# Redesigning a minibinder against the ascorbate-specific PTS EIIA component

The target was the ascorbate-specific EIIA component of a bacterial phosphotransferase system (PTS), from the Terrabacteria group. Its binding site combined a helix bearing both hydrophobic and charged side chains with neighbouring loops rich in nonpolar residues.

Target sequence: MLTRETIALRVPAADWEEAVRAAGQLLVAAGAAEPRYIEGMLRMVRELGPYIVIMPGVAIPHARPEEGALREGFSLVTLAQPVAFGNPDNDPVHVVIAFCAPDAGTHLETLRHLAEFLGQPEVVARLLAAETPDDVLAMLNG

Starting binder, 64 residues: GLTLVDAARLYGVPIDEEMDEEEREIFSRFKKVVEEAGRPLSLKEYVDIYMKAYKEVKAERAAQ

Backbone model:
């Protein structure tokens, strides 16, 4: 669930690792994940490459449920400056949406909800225009 | 666009490790539908296809 607590706008990050940590820390602060979940997310990208950059400008970092996911959660970060993740088709990244879920079935439902949100017209441009977390939350209602 | 391998990683499928029998069955159904589509798929389309395969396999195994 996205909340004001899990949304951060115009976050500075020097590289992809800082961007992922910022999004992951919001999940930890909200109690959705343990700190080791952040390390799991970083490991997935280091080992498997930037598969998490799933459309132009958007990365969706995650780790496996057993790597410290406590409950379903989302965080959303817009970056102060775009960041390269190493994905030739979709870089640079402007928006980082981390997610976690406590089991495989919930993981898939969480991903389905995320895919529906990201399917909105001009979603990246609208997210970058957001000035407050409430602007982002309003996009969830359509 | 997303590849089949990218989509599997997003679902948390351990494609770099040995899948168990259930995961393998789910992935096989998913792969068949994706290959039969014969066109680039969106994230939503990939997820919907995988979700259907997941639910089918879970329901069949619960009936055993």
């Amino acid at each position: 669930m996205l909340t004001r607590e899990t949304i951060a706008l115009r976050v500075p990050a020097a590289d992809w690792e800082e961007a992922v940590r910022a999004a992951g820390q919001l999940l930890v602060a909200a109690g959705a994940a343990e700190p080791r979940y952040i390390e799991g997310m970083l490991r997935m990208v280091r080992e498997l490459g930037p598969y998490i950059v799933i459309m132009p400008g958007v990365a969706i970092p995650h780790a496996r449920p057993e790597e410290g996911a406590l409950r379903e959660g989302f965080s959303l970060v817009t970056l102060a400056q775009p960041v390269a993740f190493g994905n030739p088709d979709n870089d640079p990244v402007h928006v980082v949406i981390a997610f976690c879920a406590p089991d495989a079935g919930t993981h898939l439902e969480t991903l389905r909800h995320l895919a529906e949100f990201l399917g909105q017209p001009e979603v990246v441009a609208r997210l970058l225009a957001a000035e407050t977390p409430d602007d982002v939350l309003a996009m969830l209602n359509g | 666009g997303l590849t089949l391998v990218d989509a599997a990683r997003l679902y948390g499928v351990p494609i770099d490790e040995e899948m168990d029998e259930e995961e393998r069955e789910i992935f096989s159904r998913f792969k068949k539908v994706v290959e039969e589509a014969g066109r680039p798929l969106s994230l939503k389309e990939y997820v919907d296809i995988y979700m259907k395969a997941y639910k089918e396999v879970k329901a069949e195994r619960a009936a055993q």

Initially, the binder's L2, D6, R9 and L10 lay mainly against the target's loops, around Y51 and I54. Binder Y11 and the third helix, through L43, V47, Y50, M51 and Y54, covered the target helix from L108 to A115.

All structures and binding effects described here were predicted, and none was measured. Each mutant was made from the best binder so far, called the current lead, and compared with it.

## 1. R9K + K44L

Predicted binding after R9K + K44L was much stronger. In the binder's first helix, K9 preserved the arginine's hydrogen bond to the target L48 backbone and its packing against target L48 and Y51. In the third helix, K44 had only grazed target A115 and E116, whereas L44 packed against both and against R112. Added nonpolar burial was a plausible cause, although the edits were not separated. Both were carried forward.

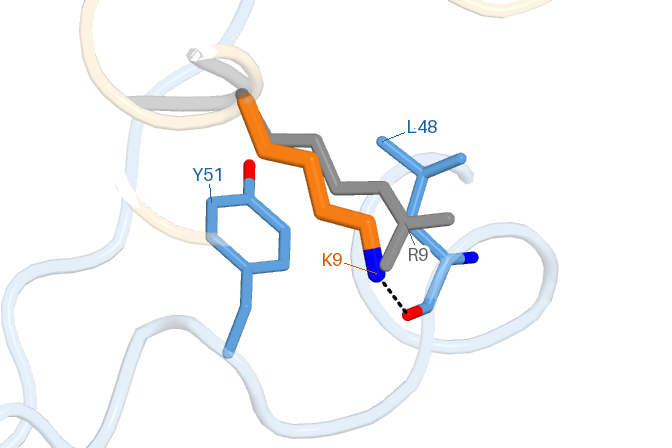
R9K beside target L48 and Y51, with the old side chain in gray, the new one in orange and target residues in blue. Here and below, any dashes link polar atoms that lie close in one sampled model; only those that persist from model to model count as bonds in the text.

## 2. L43F + M51R

With L43F + M51R engineered in, the binder was predicted to be a looser partner. In the third helix, F43 kept the leucine's contacts with target I54 and A115 and added I60, L111 and L118. Binder R51 formed a salt bridge with target E109, but gave up the methionine's contact with L108 and approached the like-charged R112. Repulsion, lost packing or crowding by the ring may have outweighed the gains. Neither edit was kept.

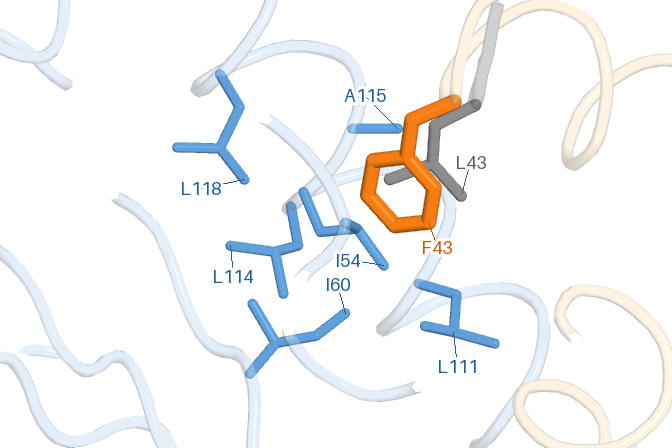
L43F among target I54, I60, L111, A115 and L118.

## 3. L10I + L44K

Introducing L10I + L44K gave much looser predicted binding. Binder L10 had rested on target Y51, I54 and I60; isoleucine exchanged I60 for H62 and L111. Restoring K44 removed most of that position's packing, and binder D48 lost a salt bridge to target R112. This fitted a useful role for L44, though I10 could also have hurt. The current lead stood.

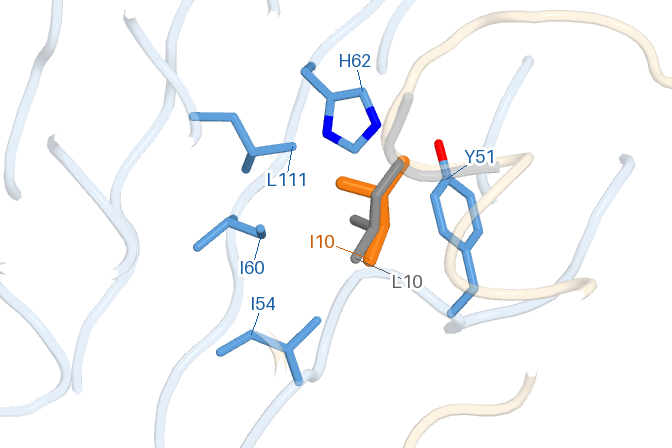
L10I beside target Y51, I54, I60, H62 and L111.

## 4. Y50F + Y54F

The modelled interface for Y50F + Y54F was far worse than that of the current lead. Each edit removed a hydroxyl from the binder's third helix. Both rings still lay against target L108, and F54 kept target G105 while adding A104, so the contacts did not explain the loss. Both tyrosines were retained.

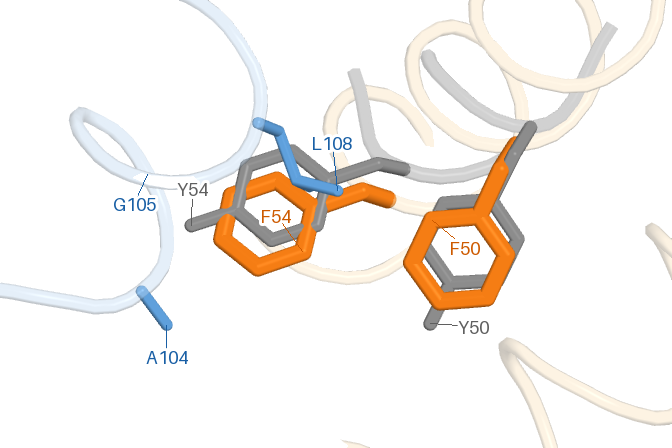
Y50F + Y54F near target A104, G105 and L108.

## 5. L10A + Y50F

Binding after L10A + Y50F was computed to be much weaker. No reliable binding arrangement emerged, so new contacts could not be assigned. Alanine was probably too short to replace leucine against target Y51, I54 and I60, but Y50F had now appeared in two large losses. The mutant was discarded.

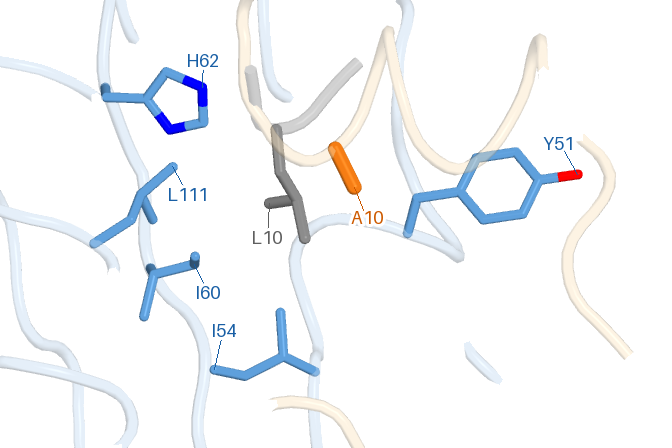
L10A with target Y51, I54, I60, H62 and L111.

## 6. K31D + L43F

K31D + L43F made the binder a much looser partner in the prediction. Position 31, in the binder's second helix, had no consistent target contact with either charge. F43 again reached target I60, L111 and L118, while binder L44 lost target R112 and binder Y54 lost target G105. The bulky ring may have disturbed nearby packing, or the charge reversal may have affected the binder's fold. Neither edit advanced.

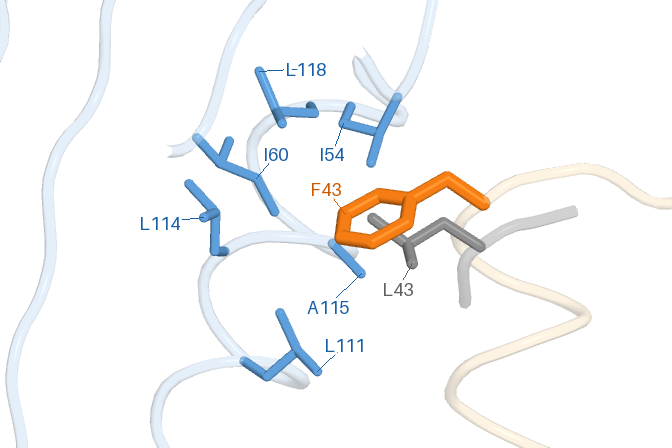
L43F beside target I54, I60, L111, L114, A115 and L118.

## 7. Y11N + M51V

Introducing Y11N + M51V led to tighter predicted binding. Both smaller side chains kept target L108, but N11 released target L111 and V51 released target E109 and R112. The gains lay in the binder's loops: L2 met target I54, D16 met target L48, and E17 formed a salt bridge with target R64. Reduced bulk may have let the binder settle differently. This mutant became the current lead.

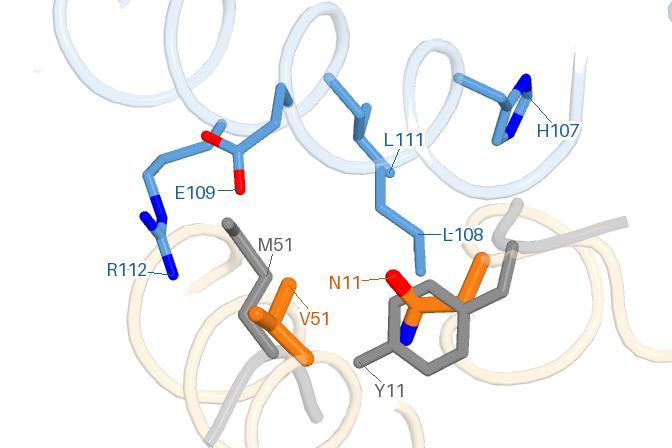
Y11N + M51V near target H107, L108, E109, L111 and R112.

## 8. L10S + G12N

For L10S + G12N, the predicted interface was far poorer than the current lead's. The binder could not be placed with confidence. Its L10 had supplied hydrophobic packing and a backbone hydrogen bond to target H107, which the loop residue G12 only brushed. A small polar serine probably suited the target's isoleucines poorly, and replacing glycine may have strained the loop. Both edits were dropped.

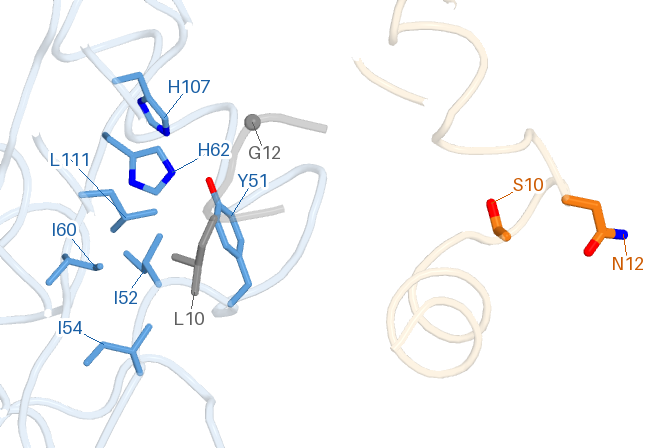
L10S + G12N laid onto the earlier design's pose, near target Y51, I54, I60 and H107.

## 9. N11D + D16R

Expected binding after N11D + D16R was much weaker. Binder N11 had touched target L108, while D16 had lain against target L48, close to E47. The mutant had no dependable placement. Possible causes included a new charge beside hydrophobic target L108 and repulsion between the new arginine and target R64. The current lead was unchanged.

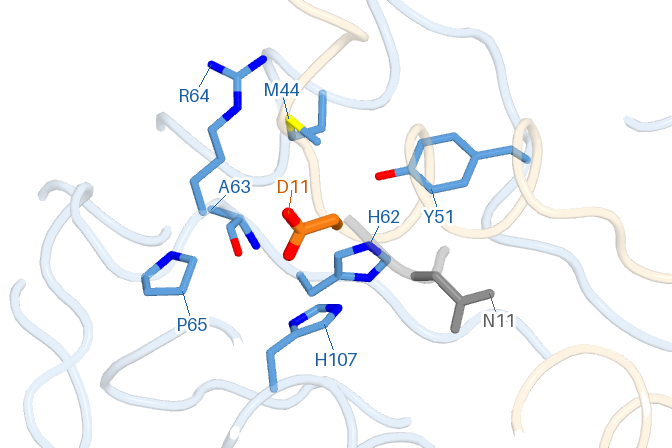
N11D superimposed on the earlier design's pose, with target Y51, H62, R64 and H107.

## 10. L2F + D16R

Carrying L2F + D16R, the binder was modelled as a much looser partner. F2 contacted target I54 as leucine had, but R16 lost the aspartate's packing against target L48 and only skimmed E47. Binder L43 gained target I54, while binder D6 lost target Y51. Removing the like-charge pairing with target E47 was apparently insufficient compensation, and the mutant was set aside.

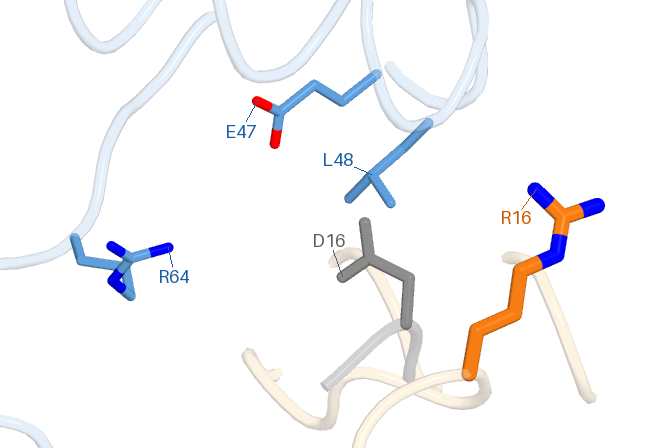
D16R near target E47, L48 and R64.

## 11. L2F + V47A

When L2F + V47A was introduced, predicted binding became far looser. The complex had no well-defined arrangement. Binder V47 had packed from the third helix against target L111 and R112, so alanine may have left a gap. L2F, beside target I54, had also featured in the preceding loss and could have shared the blame. Neither was retained.

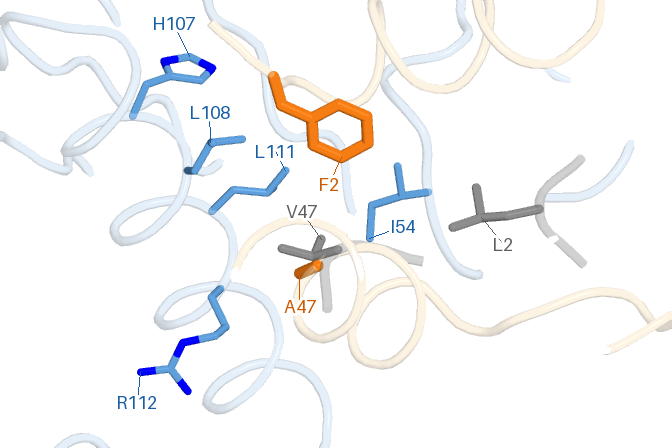
L2F + V47A with target I54, L108, L111 and R112.

## 12. E17Y + V51Y

The computed interface for E17Y + V51Y was much worse than that of the current lead. No trustworthy pose was found. Tyrosine at binder position 17 could not preserve the salt bridge to target R64, and a ring replacing V51 may have been too bulky beside target L108. The current lead remained.

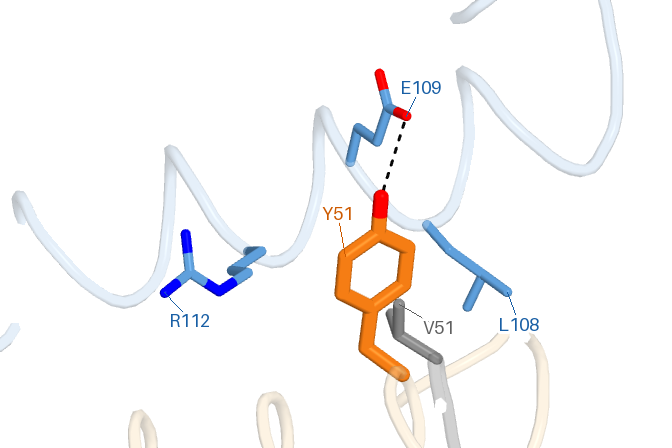
Binder edit V51Y beside target L108, E109 and R112.

## 13. V51M + Y54F

Predicted binding after V51M + Y54F was stronger. The restored methionine reached beyond target L108 to E109 and R112, while F54 kept the tyrosine's contacts with target A104, G105 and L108. The longer, flexible methionine offered a plausible explanation, though its effect was not isolated. The result also suggested that Y50F had been the liability in mutant 4, albeit in a different background. Both edits entered the current lead.

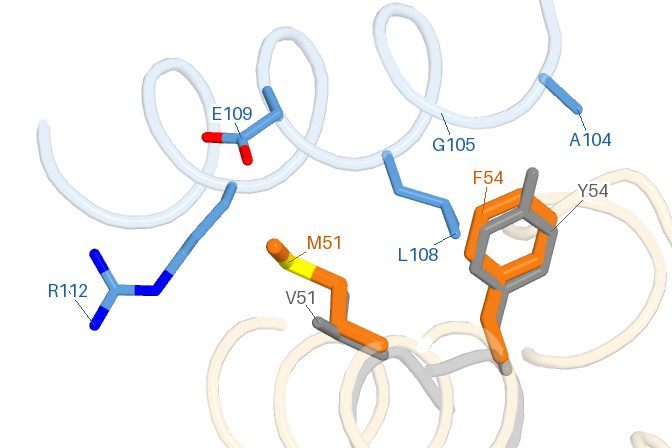
V51M + Y54F against target A104, G105, L108, E109 and R112.

## 14. N11I + A59E

With N11I + A59E built in, the binder was expected to be a looser partner. I11 kept target L108 and added a backbone hydrogen bond to H107, while position 59 in the third helix remained outside the interface. However, binder D6 lost target Y51, and binder D16 left target L48 and E47. The local gain may have cost packing elsewhere. Neither edit was adopted.

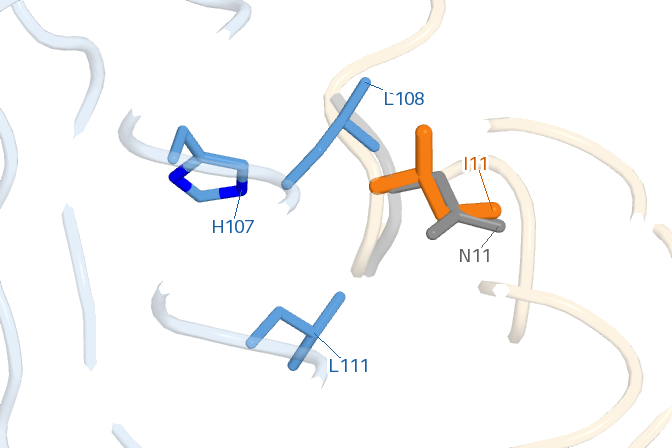
N11I beside target H107, L108 and L111.

## 15. L43A + D48E

Introducing L43A + D48E produced much looser computed binding. The binder's placement became uncertain. Alanine may have sacrificed the packing of L43 against target A115. Glutamate preserved the charge of D48, but its extra length may have spoiled the salt bridge to target R112. The current lead was kept.

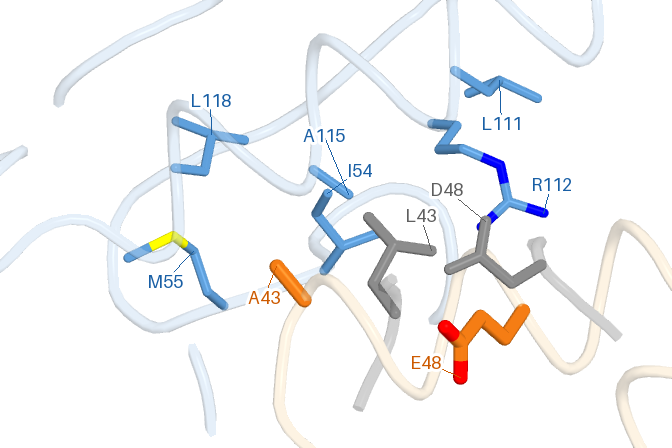
L43A + D48E near target I54, L111, R112 and A115.

## 16. A7R + D16F

The interface predicted for A7R + D16F fell far below the current lead's. There was no reliable pose to inspect. Binder A7, in the first helix, had made no lasting target contact, so arginine may have disrupted the binder's own packing. Phenylalanine could not replace the salt bridge that D16 now made with target R64. Both edits were rejected.

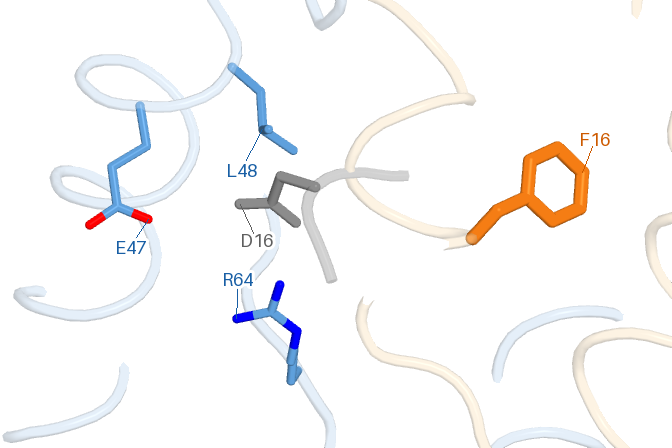
D16F overlaid on the earlier design's pose, beside target E47, L48 and R64.

## 17. L43A + L44V

Modelled binding after L43A + L44V was much weaker. The two leucines had together covered target R112, A115 and E116, and the mutant lacked a convincing bound position. Shortening both probably removed too much nonpolar surface from this end of the third helix. The leucines stayed.

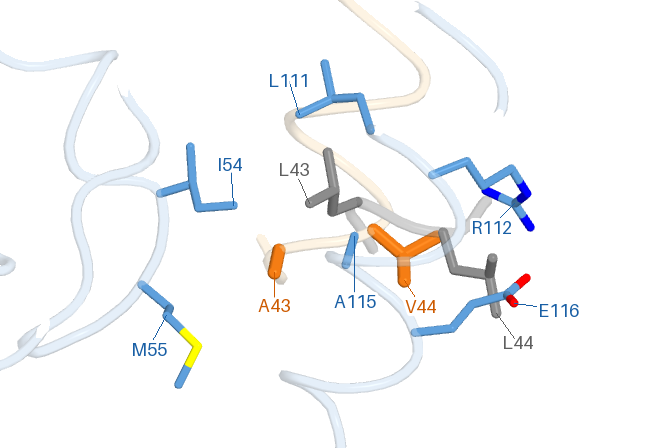
L43A + L44V with target I54, L111, R112, A115 and E116.

## 18. K9F + M51N

K9F + M51N was predicted to make the binder a far looser partner. F9 still touched target L48 and Y51 but lacked the lysine's hydrogen bond to the L48 backbone. Binder N51 traded all the methionine's packing for a hydrogen bond to target E109. The binder shifted, and its D16 lost target L48 and the R64 salt bridge. Either edit could have prompted the movement, and neither was kept.

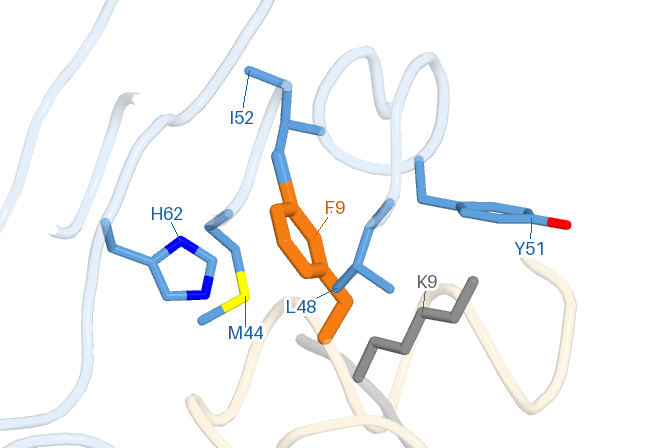
K9F among target M44, L48, Y51, I52 and H62.

## 19. K9I + L43I

Introducing K9I + L43I gave looser predicted binding. I43 kept target A115 and added I54. I9 still packed against target L48 and Y51, but its side chain could not hydrogen-bond, and binder D16 lost target L48. As with F9, the missing donor was a plausible cause. The current lead stood.

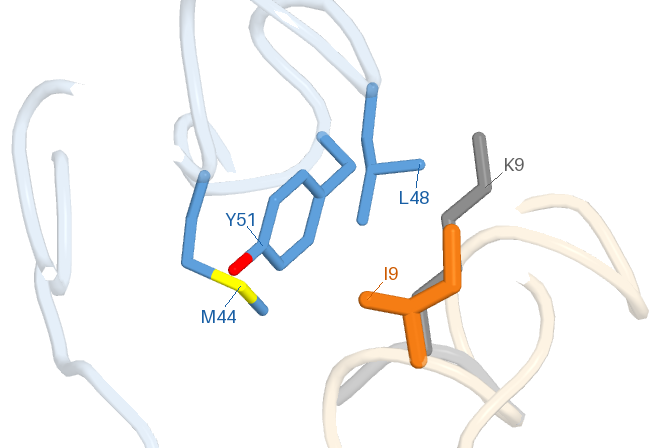
K9I beside target M44, L48 and Y51.

## The final design and the target's preferences

Mutant 13 was the best design overall. It differed from the start by R9K + Y11N + K44L + Y54F, with a confidently modelled interface and much stronger predicted binding.

Final sequence: GLTLVDAAKLNGVPIDEEMDEEEREIFSRFKKVVEEAGRPLSLLEYVDIYMKAFKEVKAERAAQ

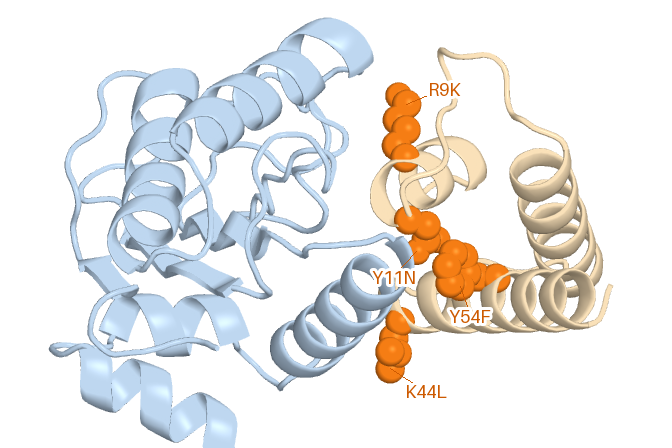
The final complex, with the target in pale blue, the binder in pale orange and side chains that differ from the start as orange spheres.

Because edits came in pairs, preferences at individual positions remained inferences. The predictions favored a hydrophobic centre, with binder L10 against target Y51, I54 and I60, and binder L2 beside I54. Along the target helix from A104 to E116, they favored the binder's aliphatic L43, L44 and V47, flexible M51, tyrosine at 50 and an aromatic ring at 54.

Around that centre, they favored small, neutral N11 and a hydrogen-bond donor at binder position 9 for the target L48 backbone. Complementary charges completed the rim: binder D16 and E17 with target R64, binder D48 with target R112, and binder K55 with target E109.

The predictions disfavored mutants that shortened the binder's side chains at 10, 43 or 47, put phenylalanine at 2, 43 or 50, made position 9 nonpolar, or removed the acids at 16 and 17. Arginine, tyrosine and asparagine at 51 also appeared only in poorer mutants. Extra contacts at one position were generally not favored when established packing elsewhere was lost.